Target, a Gene product 88 domain-containing protein from Actinomycetes (possibly one domain of it): MTDTKSGTRRWLLTQNRQLRQEGIFNWPLPAFAGRLEDGRTYNTCPEAGACARLCYARTGTYRFRNVLDAHERNLKMILDTLDEWEQQMSEELRHKRYQGKWIRLHDSGDFFSNDYLAAWLRIMRSAPDGVRFYCYTKAVSRFRQLVEPDPPKNFLWCYSLGGTEDHMLDLESERHAEVFHNVEALEAAGYSDQTESDLLAVLGPERVGIPANPIKHLLKRQGLETFGSLQRKMDAEREARKQRATKKAEAFPVPTPPG

Starting nanobody, numbered sequentially along its chain: QVQLVESGGGLVQPGGSLRLSCAASGFTFEIVFETWVRQAPGKGPEWIATILESGAAFYDDSTKGRFTISRDNAKNTLYLQMTSLKPEDTALYYCAKLVIRTDTGRRRHTDYRGPGTQVTVSS

In silico complex, binder last:
């Protein structure tokens, strides 16, 4: 990949003004579930739970068609040309513009498959010294399997509450993020406000507090709950439903066929 | 048993300096990074600085230029050098370490923190 002509070069990684000020580049995917123009459906965060009902990543500029188109182009590279994308990303990260910088994975989307995460892990391990990566993720079991046994030295992560795998986390000993309705609530719960710097997800205190974006209809749905507390309620309802179904099956058993 | 113990706090006048220390014992784990955090009464924890195992350091904007994080490998001690102290720096200061633990056959990132040392800046 060549890096000079007329002062422009097409880069895979992107920045907005705030990320540039912090030395952060981003690789975004479309948020959660959707459908590509070729008819294929996708889900970039299969472990999303309560957070899917309060999908703040689908608000503001993320609603614009041109932004979604760019994110879906990224996803198609992963789905259709993973090996070529892996090579291209590895080559791009050797450029000096990334020295001493952070790569965020992802401001929307998650590590939705083993092959995709494995490709990123190879990229991280081959990256030049001084290129660093971080993420939020709800993919607890995938990280337990693929990352935690031998994490790349340049990769830090924070588990994000509001997913179907929240129950796997030890919140007393593992770094995690919780979305509260406001700053006062997160401070009262002993969480640190993340809003001053995106890097606080992985460089600051281990209980990461995120105040909900002030989007009126989403705040109304969330009420005074956190993403984690909503997820625990959803898990309890699912378990109660299973127990009712089990008691019904025990009350009306199907006869065993004669052997 | 893992223990982190901070020292070096105390009462100091505005404009003064202090050096905080964090001594670690019982650590048999790979250290990923080391961090200073402070907490004032009635407020949430506030990140100050983090130093990676590589020596790269990162600072919160409010203390950048006045506070310096460092590590003495020979003494196995983390430091926070504070200068130009202001009354708003009054807080409990504690160190934390992110480590990789191997238990039950898995390597996991775990945070440990100490009880803290009080810094009071008052005229």
């Amino acid at each position: 990949m060549t890096d000079t002509k007329s002062g422009t070069r097409r880069w895979l990684l992107t920045q907005n003004r705030q990320l540039r000020q912090e030395g952060i580049f981003n690789w975004p995917l479309p948020a959660f579930a959707g459908r590509l123009e070729d008819g294929r459906t996708y889900n970039t965060c299969p472990e999303a739970g309560a957070c899917a009902r309060l999908c703040y990543a689908r608000t503001g500029t993320y609603r614009f068609r041109n932004v979604l188109d760019a994110h879906e182009r990224n996803l198609k590279m992963i789905l259709d040309t993973l090996d070529e994308w892996e090579q291209q990303m590895s080559e791009e990260l050797r450029h000096k513009r990334y020295q001493g910088k952070w790569i965020r994975l992802h401001d929307s989307g998650d590590f939705f498959s083993n092959d995709y995460l494995a490709a990123w892990l190879r990229i991280m391990r081959s990256a030049p010294d001084g290129v660093r990566f971080y993420c939020y993720t709800k993919a607890v079991s995938r990280f337990r399997q693929l990352v935690e046994p031998d994490p790349p030295k340049n990769f830090l992560w924070c588990y994000s509450l509001g997913g179907t795998e929240d129950h796997m986390l030890d919140l007393e000993s593992e770094r995690h993020a919780e979305v509260f309705h406001n700053v006062e609530a997160l401070e009262a719960a002993g969480y640190s406000d993340q809003t001053e710097s995106d890097l606080l997800a992985v460089l600051g205190p281990e209980r990461v507090g995120i105040p909900a974006n002030p989007i009126k209809h989403l705040l109304k749905r969330q009420g005074l709950e956190t993403f984690g507390s909503l997820q625990r309620k959803m898990d309890a309802e699912r378990e109660a439903r299973k127990q009712r179904a089990t008691k019904k099956a025990e009350a009306f058993p199907v006869p065993t066929p004669p052997g | 048993q893992v223990q982190l113990v901070e020292s070096g706090g105390g009462l100091v006048q505005p404009g003064g300096s202090l050096r905080l220390s964090c001594a670690a014992s019982g650590f048999t784990f790979e250290i990923v990074f080391e961090t200073w955090v402070r907490q004032a009464p009635g407020k949430g924890p506030e990140w100050i600085a983090t130093i990676l195992e590589s020596g790269a350091a990162f600072y919160d904007d409010s203390t950048k230029g006045r506070f310096t994080i460092s590590r003495d490998n020979a003494k196995n001690t983390l430091y926070l050098q504070m200068t130009s102290l202001k009354p708003e720096d009054t807080a409990l200061y504690y160190c934390a370490k992110l480590v990789i633990r191997t238990d039950t056959g898995r390597r996991r990132h775990t945070d440990y923190r100490g009880p803290g040392t009080q810094v009071t800046v008052s005229s």

The site includes the target's hydrophobic helical residues L200, V202 and L203, strand residues W102, R132, L156 and W157, and several charged side chains. The binder's CDR1, CDR2 and framework gather around target L203, while CDR3 reaches target E148, W157, R175 and E206. All structures and binding effects here are computed, not measured in a laboratory.

Should I prioritize T35W+R107I when choosing which binders to make? No, predicted binding falls far below that of the starting design. Binder T35 and R107 originally hydrogen-bond to the target backbone at L203 and P149, respectively. Hydrophobic replacements may disrupt both bonds, but the mutant cannot be placed reliably, and neither change can be singled out.

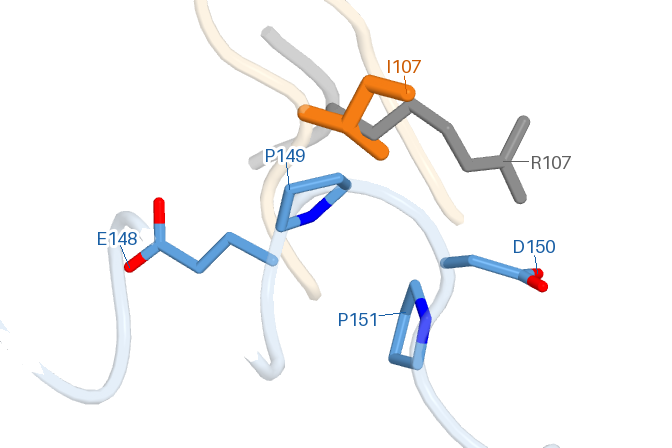
R107I is shown near target E148, P149, D150 and P151, with the old side chain gray, the new one orange and target residues blue. Throughout, dashed lines are the polar contacts of just the one model drawn; only those that persist from model to model count as bonds in the text.

Which is predicted to bind more tightly, A56D+F58Y+H109Q or the starting design? The mutant, which becomes the best design so far. In CDR2, A56 only grazes target R132, whereas D56 forms a salt bridge with it. Binder Y58 keeps a ring against target L203 and adds a hydrogen bond to W102. In CDR3, Q109 contacts target L156 as well as W157. The new polar pairings plausibly help, though the three changes share the credit.

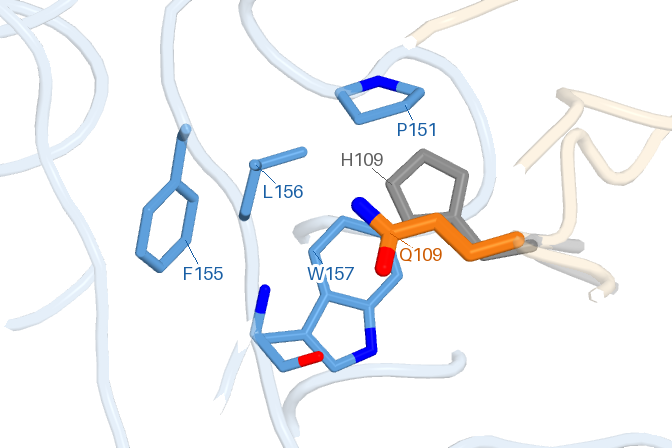
H109Q is shown with target P151, F155, L156 and W157.

Is L98F+D111S predicted to bind more strongly than the best design so far? Yes, and both CDR3 changes are carried forward. Binder L98 brushes target L156, while F98 lightly meets R175 and G204 to E206. Binder S111 gives up the aspartate's salt bridge to target R175 but replaces a like-charge encounter with E206 by a hydrogen bond. Either change could account for the gain.

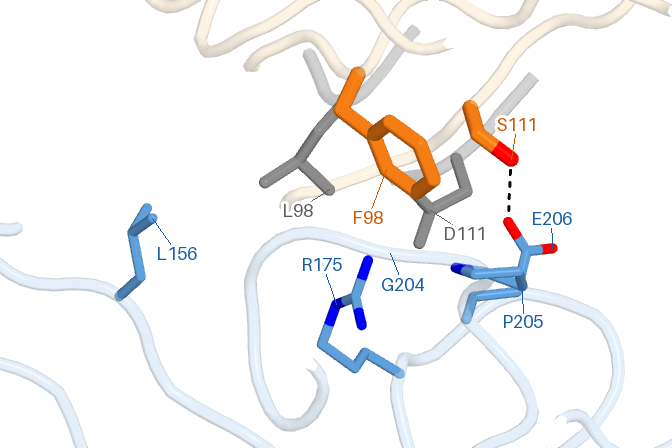
L98F+D111S is shown with target L156, R175, G204, P205 and E206.

Is it true that Y58N+R107S would impair recognition of the target? True, predicted recognition suffers greatly. Binder N58 loses the tyrosine's contacts with target W102, L199 and L203, meeting G100 and R132 instead as the pose shifts. Binder S107 loses a salt bridge to target D150 but keeps its backbone bond to E148. The missing ring is a plausible cause, though it is not tested alone.

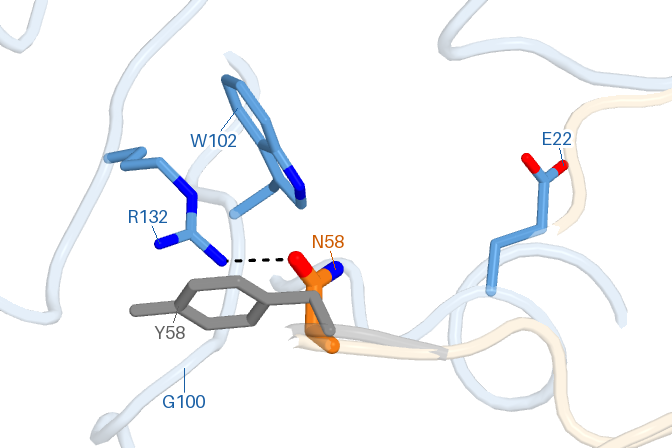
Y58N is shown near target G100, W102 and R132, with the old binder laid onto the new pose.

Is I100L something I'd regret ordering? No, it improves predicted binding and joins the best design so far. Neither side chain at this CDR3 position keeps a steady hold on the target. Elsewhere, binder R106 gains contact with target E148, and binder Q109 trades contact with target W157 for a hydrogen bond to R175. The different branching of leucine may act indirectly, by adjusting the loop.

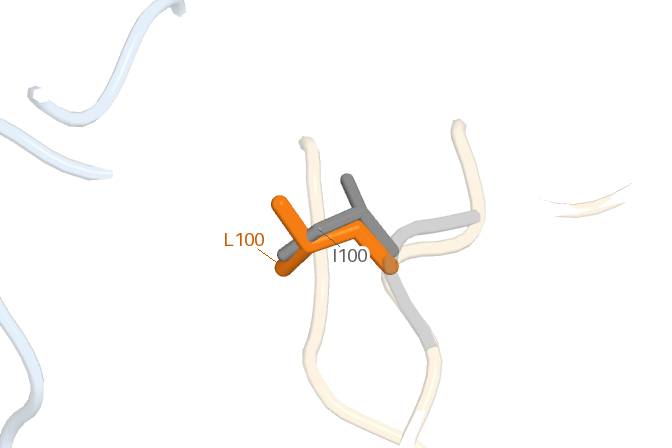
I100L is shown with no target residue close enough to draw.

Does Y58L+S111T deserve priority? No, predicted binding drops sharply. Binder T111 preserves the serine's hydrogen bond to target E206. Binder L58, however, only skims target L203 and cannot hydrogen-bond to W102 as tyrosine does. This suggests that hydrophobicity alone is not enough at position 58.

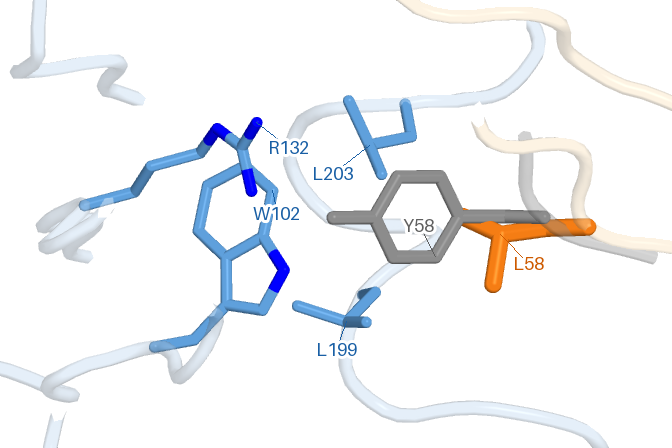
Y58L is shown with target W102, R132, L199 and L203.

Compare F33W with the best design so far: which binds more tightly? The best design so far is predicted to. In CDR1, F33 rests against target V202 and L203. Tryptophan keeps both contacts, reaches G204 and bonds to the V202 backbone, but binder F98 loses target E206 and binder Q109 loses target R175. The larger ring may gain its contacts at the expense of CDR3.

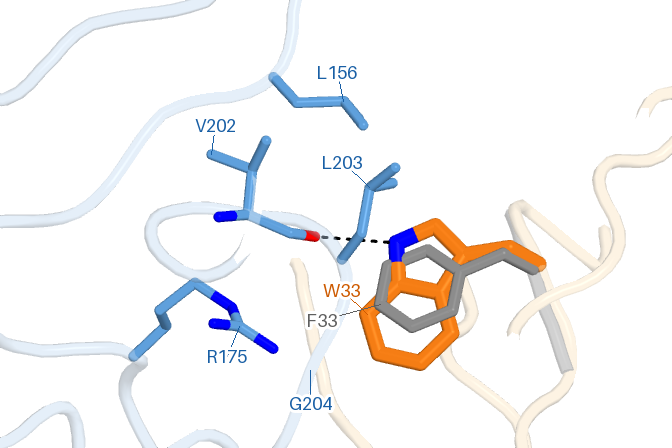
F33W is shown with target L156, R175, V202, L203 and G204.

Is the Q109G mutant predicted to bind more strongly? No, it appears far weaker, and no dependable pose emerges. Glycine removes the binder side chain that hydrogen-bonds to target R175. It may also loosen CDR3, so the lost bond need not be the whole explanation.

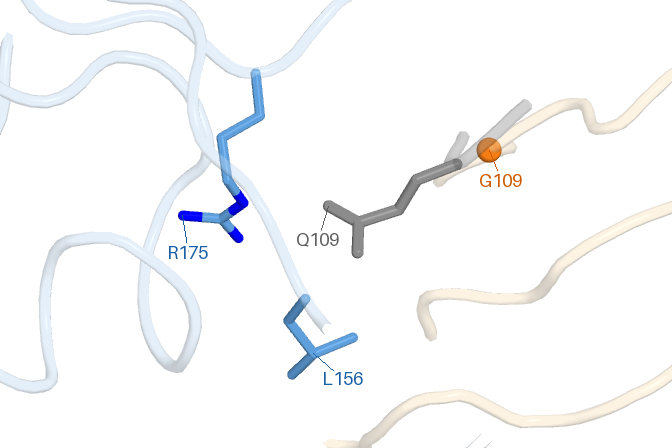
Q109G is laid onto the earlier design's pose, beside target L156 and R175.

Would F33W+R107S impair recognition of the target? Yes, modelled recognition is weaker. Binder W33 again bonds to the backbone of target V202, and the same CDR3 contacts with target R175 and E206 disappear. Binder S107 retains the arginine's backbone bond to target E148 and its contact with P151, but does not rescue the tryptophan mutant.

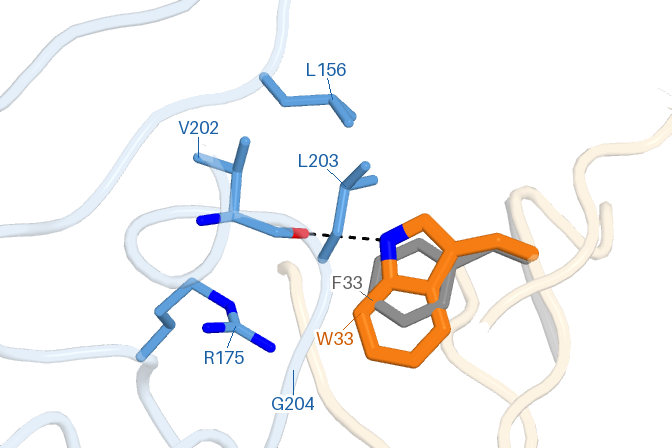
F33W is shown in this double mutant with target L156, R175 and V202 to G204.

Would I regret ordering R106H+S111L? Probably, since predicted binding gets much worse. Binder R106 forms a salt bridge with target E148, and binder S111 hydrogen-bonds to target E206. Histidine is mostly neutral and leucine has no hydroxyl, so both interactions may be lost, but without a trustworthy pose the cause stays open.

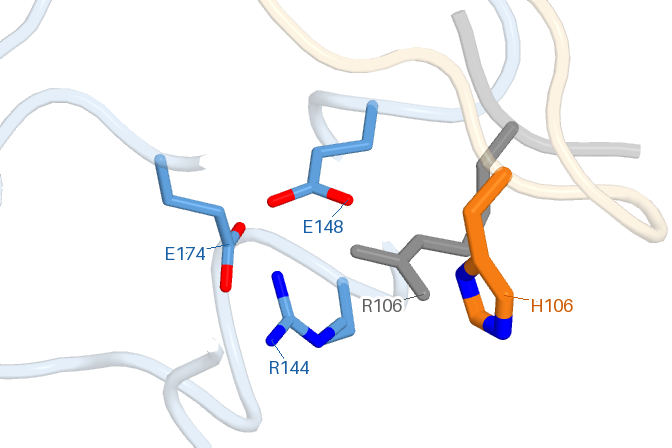
R106H is shown with target R144, E148 and E174.

Should I prioritize S111E? There is no particular reason to, as predicted binding is about the same, and serine stays. Binder E111 lies against target E206, like charge beside like charge, in place of a hydrogen bond. The contacts do not explain this tolerance, which cautions against crediting the earlier L98F+D111S gain to charge relief.

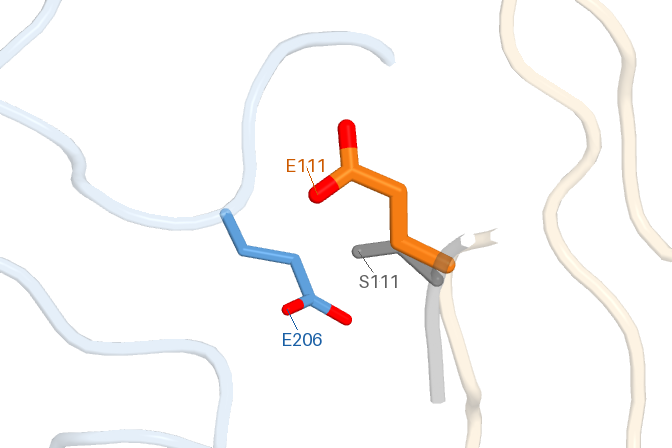
S111E is shown with target E206.

Which binds more tightly, V32I+Y58G or the best design so far? The best design so far, by a wide predicted margin. In CDR1, V32 sits against target L156, whereas I32 only brushes K153. Binder G58 gives up the tyrosine's contacts with target W102, L199 and L203, and the pose shifts, consistent with the ring helping to seat CDR2.

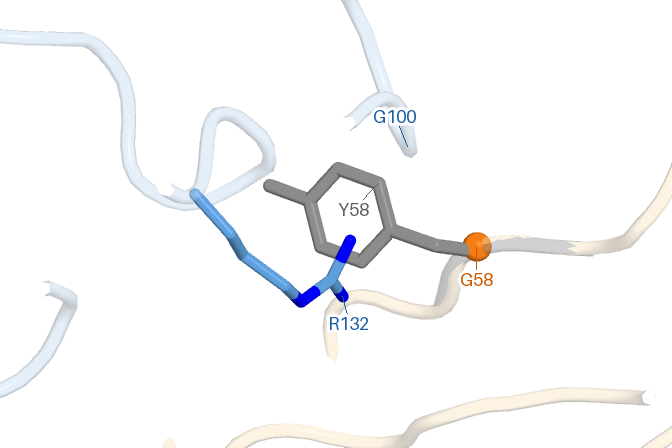
Y58G is shown near target G100 and R132, with the old binder laid onto the new pose.

Is V32Y+Y58L expected to bind more strongly? No, it appears to bind much more weakly. Binder Y32 maintains the valine's contact with target L156, but binder L58 loses target W102 and hardly reaches L199 and L203. Y58L fares badly alongside two different changes, which strengthens the case against it.

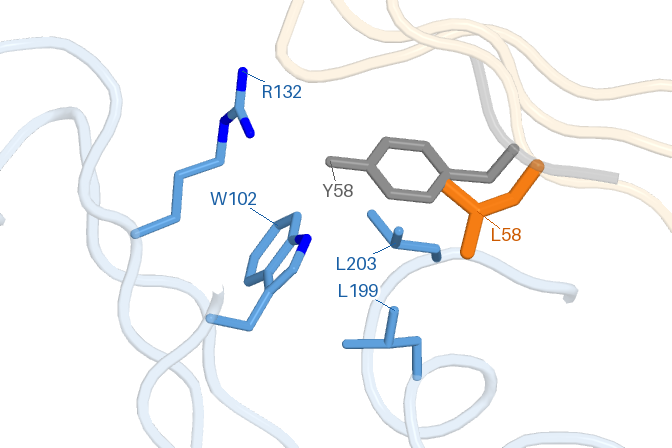
Y58L is shown in this mutant with target W102, R132, L199 and L203.

Is it true that F33S+L52F would impair recognition? True, and the predicted loss is large. Binder S33 no longer covers target V202 and L203. In CDR2, F52 extends beyond the leucine's contact with target R132 to reach W102, L156 and L203. Either that cannot make up for a small polar residue at position 33, or the added bulk is itself harmful.

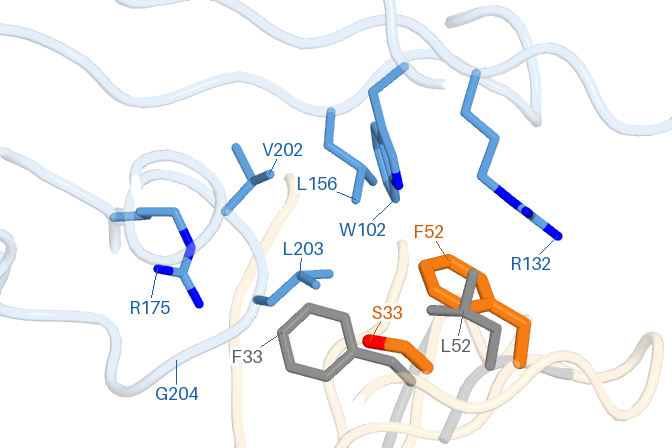
F33S+L52F is shown with target W102, R132, L156, R175 and V202 to G204.

Is F33L+R106G an order I'd regret? No, predicted binding improves, and both changes are kept. Binder L33 touches target V202 and L203 more lightly than phenylalanine does. Binder G106 sheds both a salt bridge to target E148 and a like-charge approach to R144. Meanwhile, binder W47, L52 and F98 gain contacts with target L203, W102 and R175, respectively. Smaller side chains may let the rest of the interface settle, though neither change is isolated.

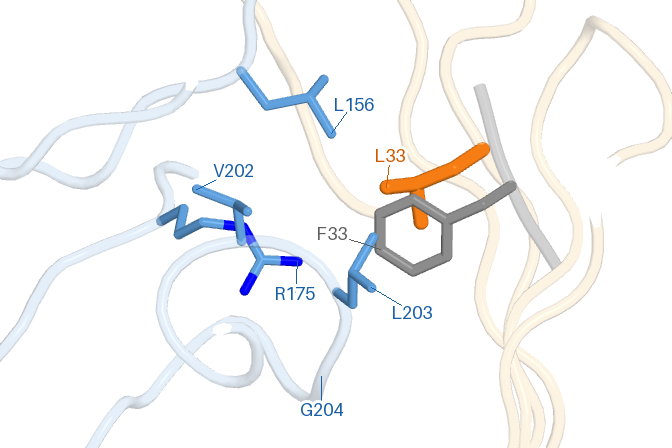
F33L is shown with target L156, R175, V202, L203 and G204.

Should E30R+D56F+R107K be a priority? No, predicted binding falls. Binder E30 and D56 form salt bridges with target K153 and R132, while R30 and F56 touch the same partners without complementary charge. Binder K107 stays against target P149 but loses the hydrogen bond to its backbone. Any of these losses could contribute.

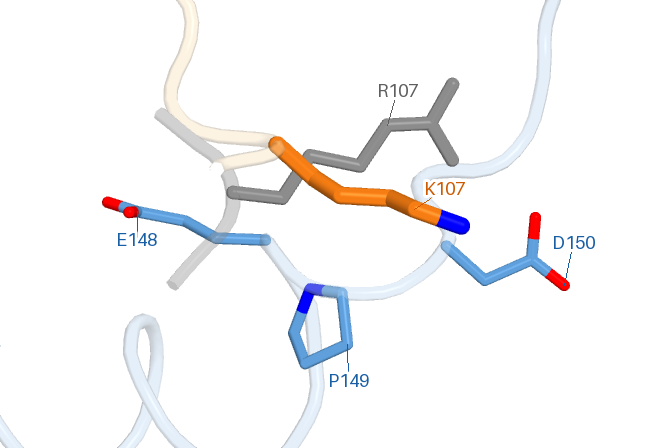
R107K is shown with target E148, P149 and D150.

The best design overall carries F33L+A56D+F58Y+L98F+I100L+R106G+H109Q+D111S. It is predicted to bind far better than the starting design, with a confidently modelled interface.

Final sequence: QVQLVESGGGLVQPGGSLRLSCAASGFTFEIVLETWVRQAPGKGPEWIATILESGDAYYDDSTKGRFTISRDNAKNTLYLQMTSLKPEDTALYYCAKFVLRTDTGGRRQTSYRGPGTQVTVSS

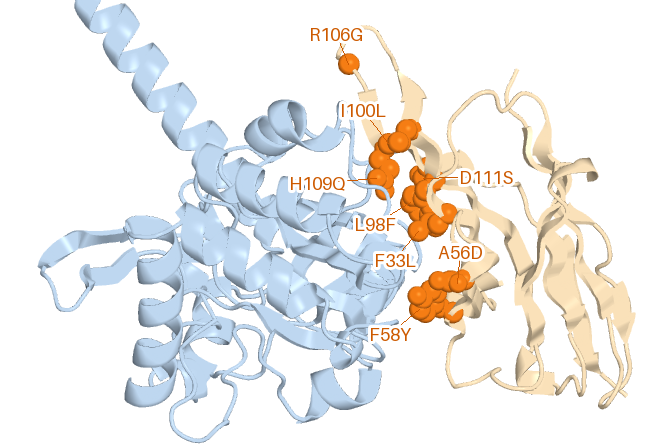
The whole final complex is shown with the target pale blue, the binder pale orange and side chains that differ from the start as orange spheres.

The predictions favor a binder that surrounds target L203 with W47, T50 and Y58, while framework V37 and P45 meet target P205 and S192. Binder position 58 appears to need an aromatic ring, ideally one that also hydrogen-bonds to target W102, since every mutant with asparagine, leucine or glycine there fares much worse. Acidic residues at binder positions 30 and 56 suit target K153 and R132. Position 33 does best with leucine or phenylalanine.

In CDR3, the favored combination has F98 against target R175 and E206, L100 against P151, R107 bonded to the P149 backbone and Q109 against W157, with glycine at 106. Binder position 111 accepts serine or glutamate. The predictions argue against tryptophan at 33 and glycine at 109 and, less directly, against serine at 33 or hydrophobic replacements for the polar residues at 35, 56, 107 and 111.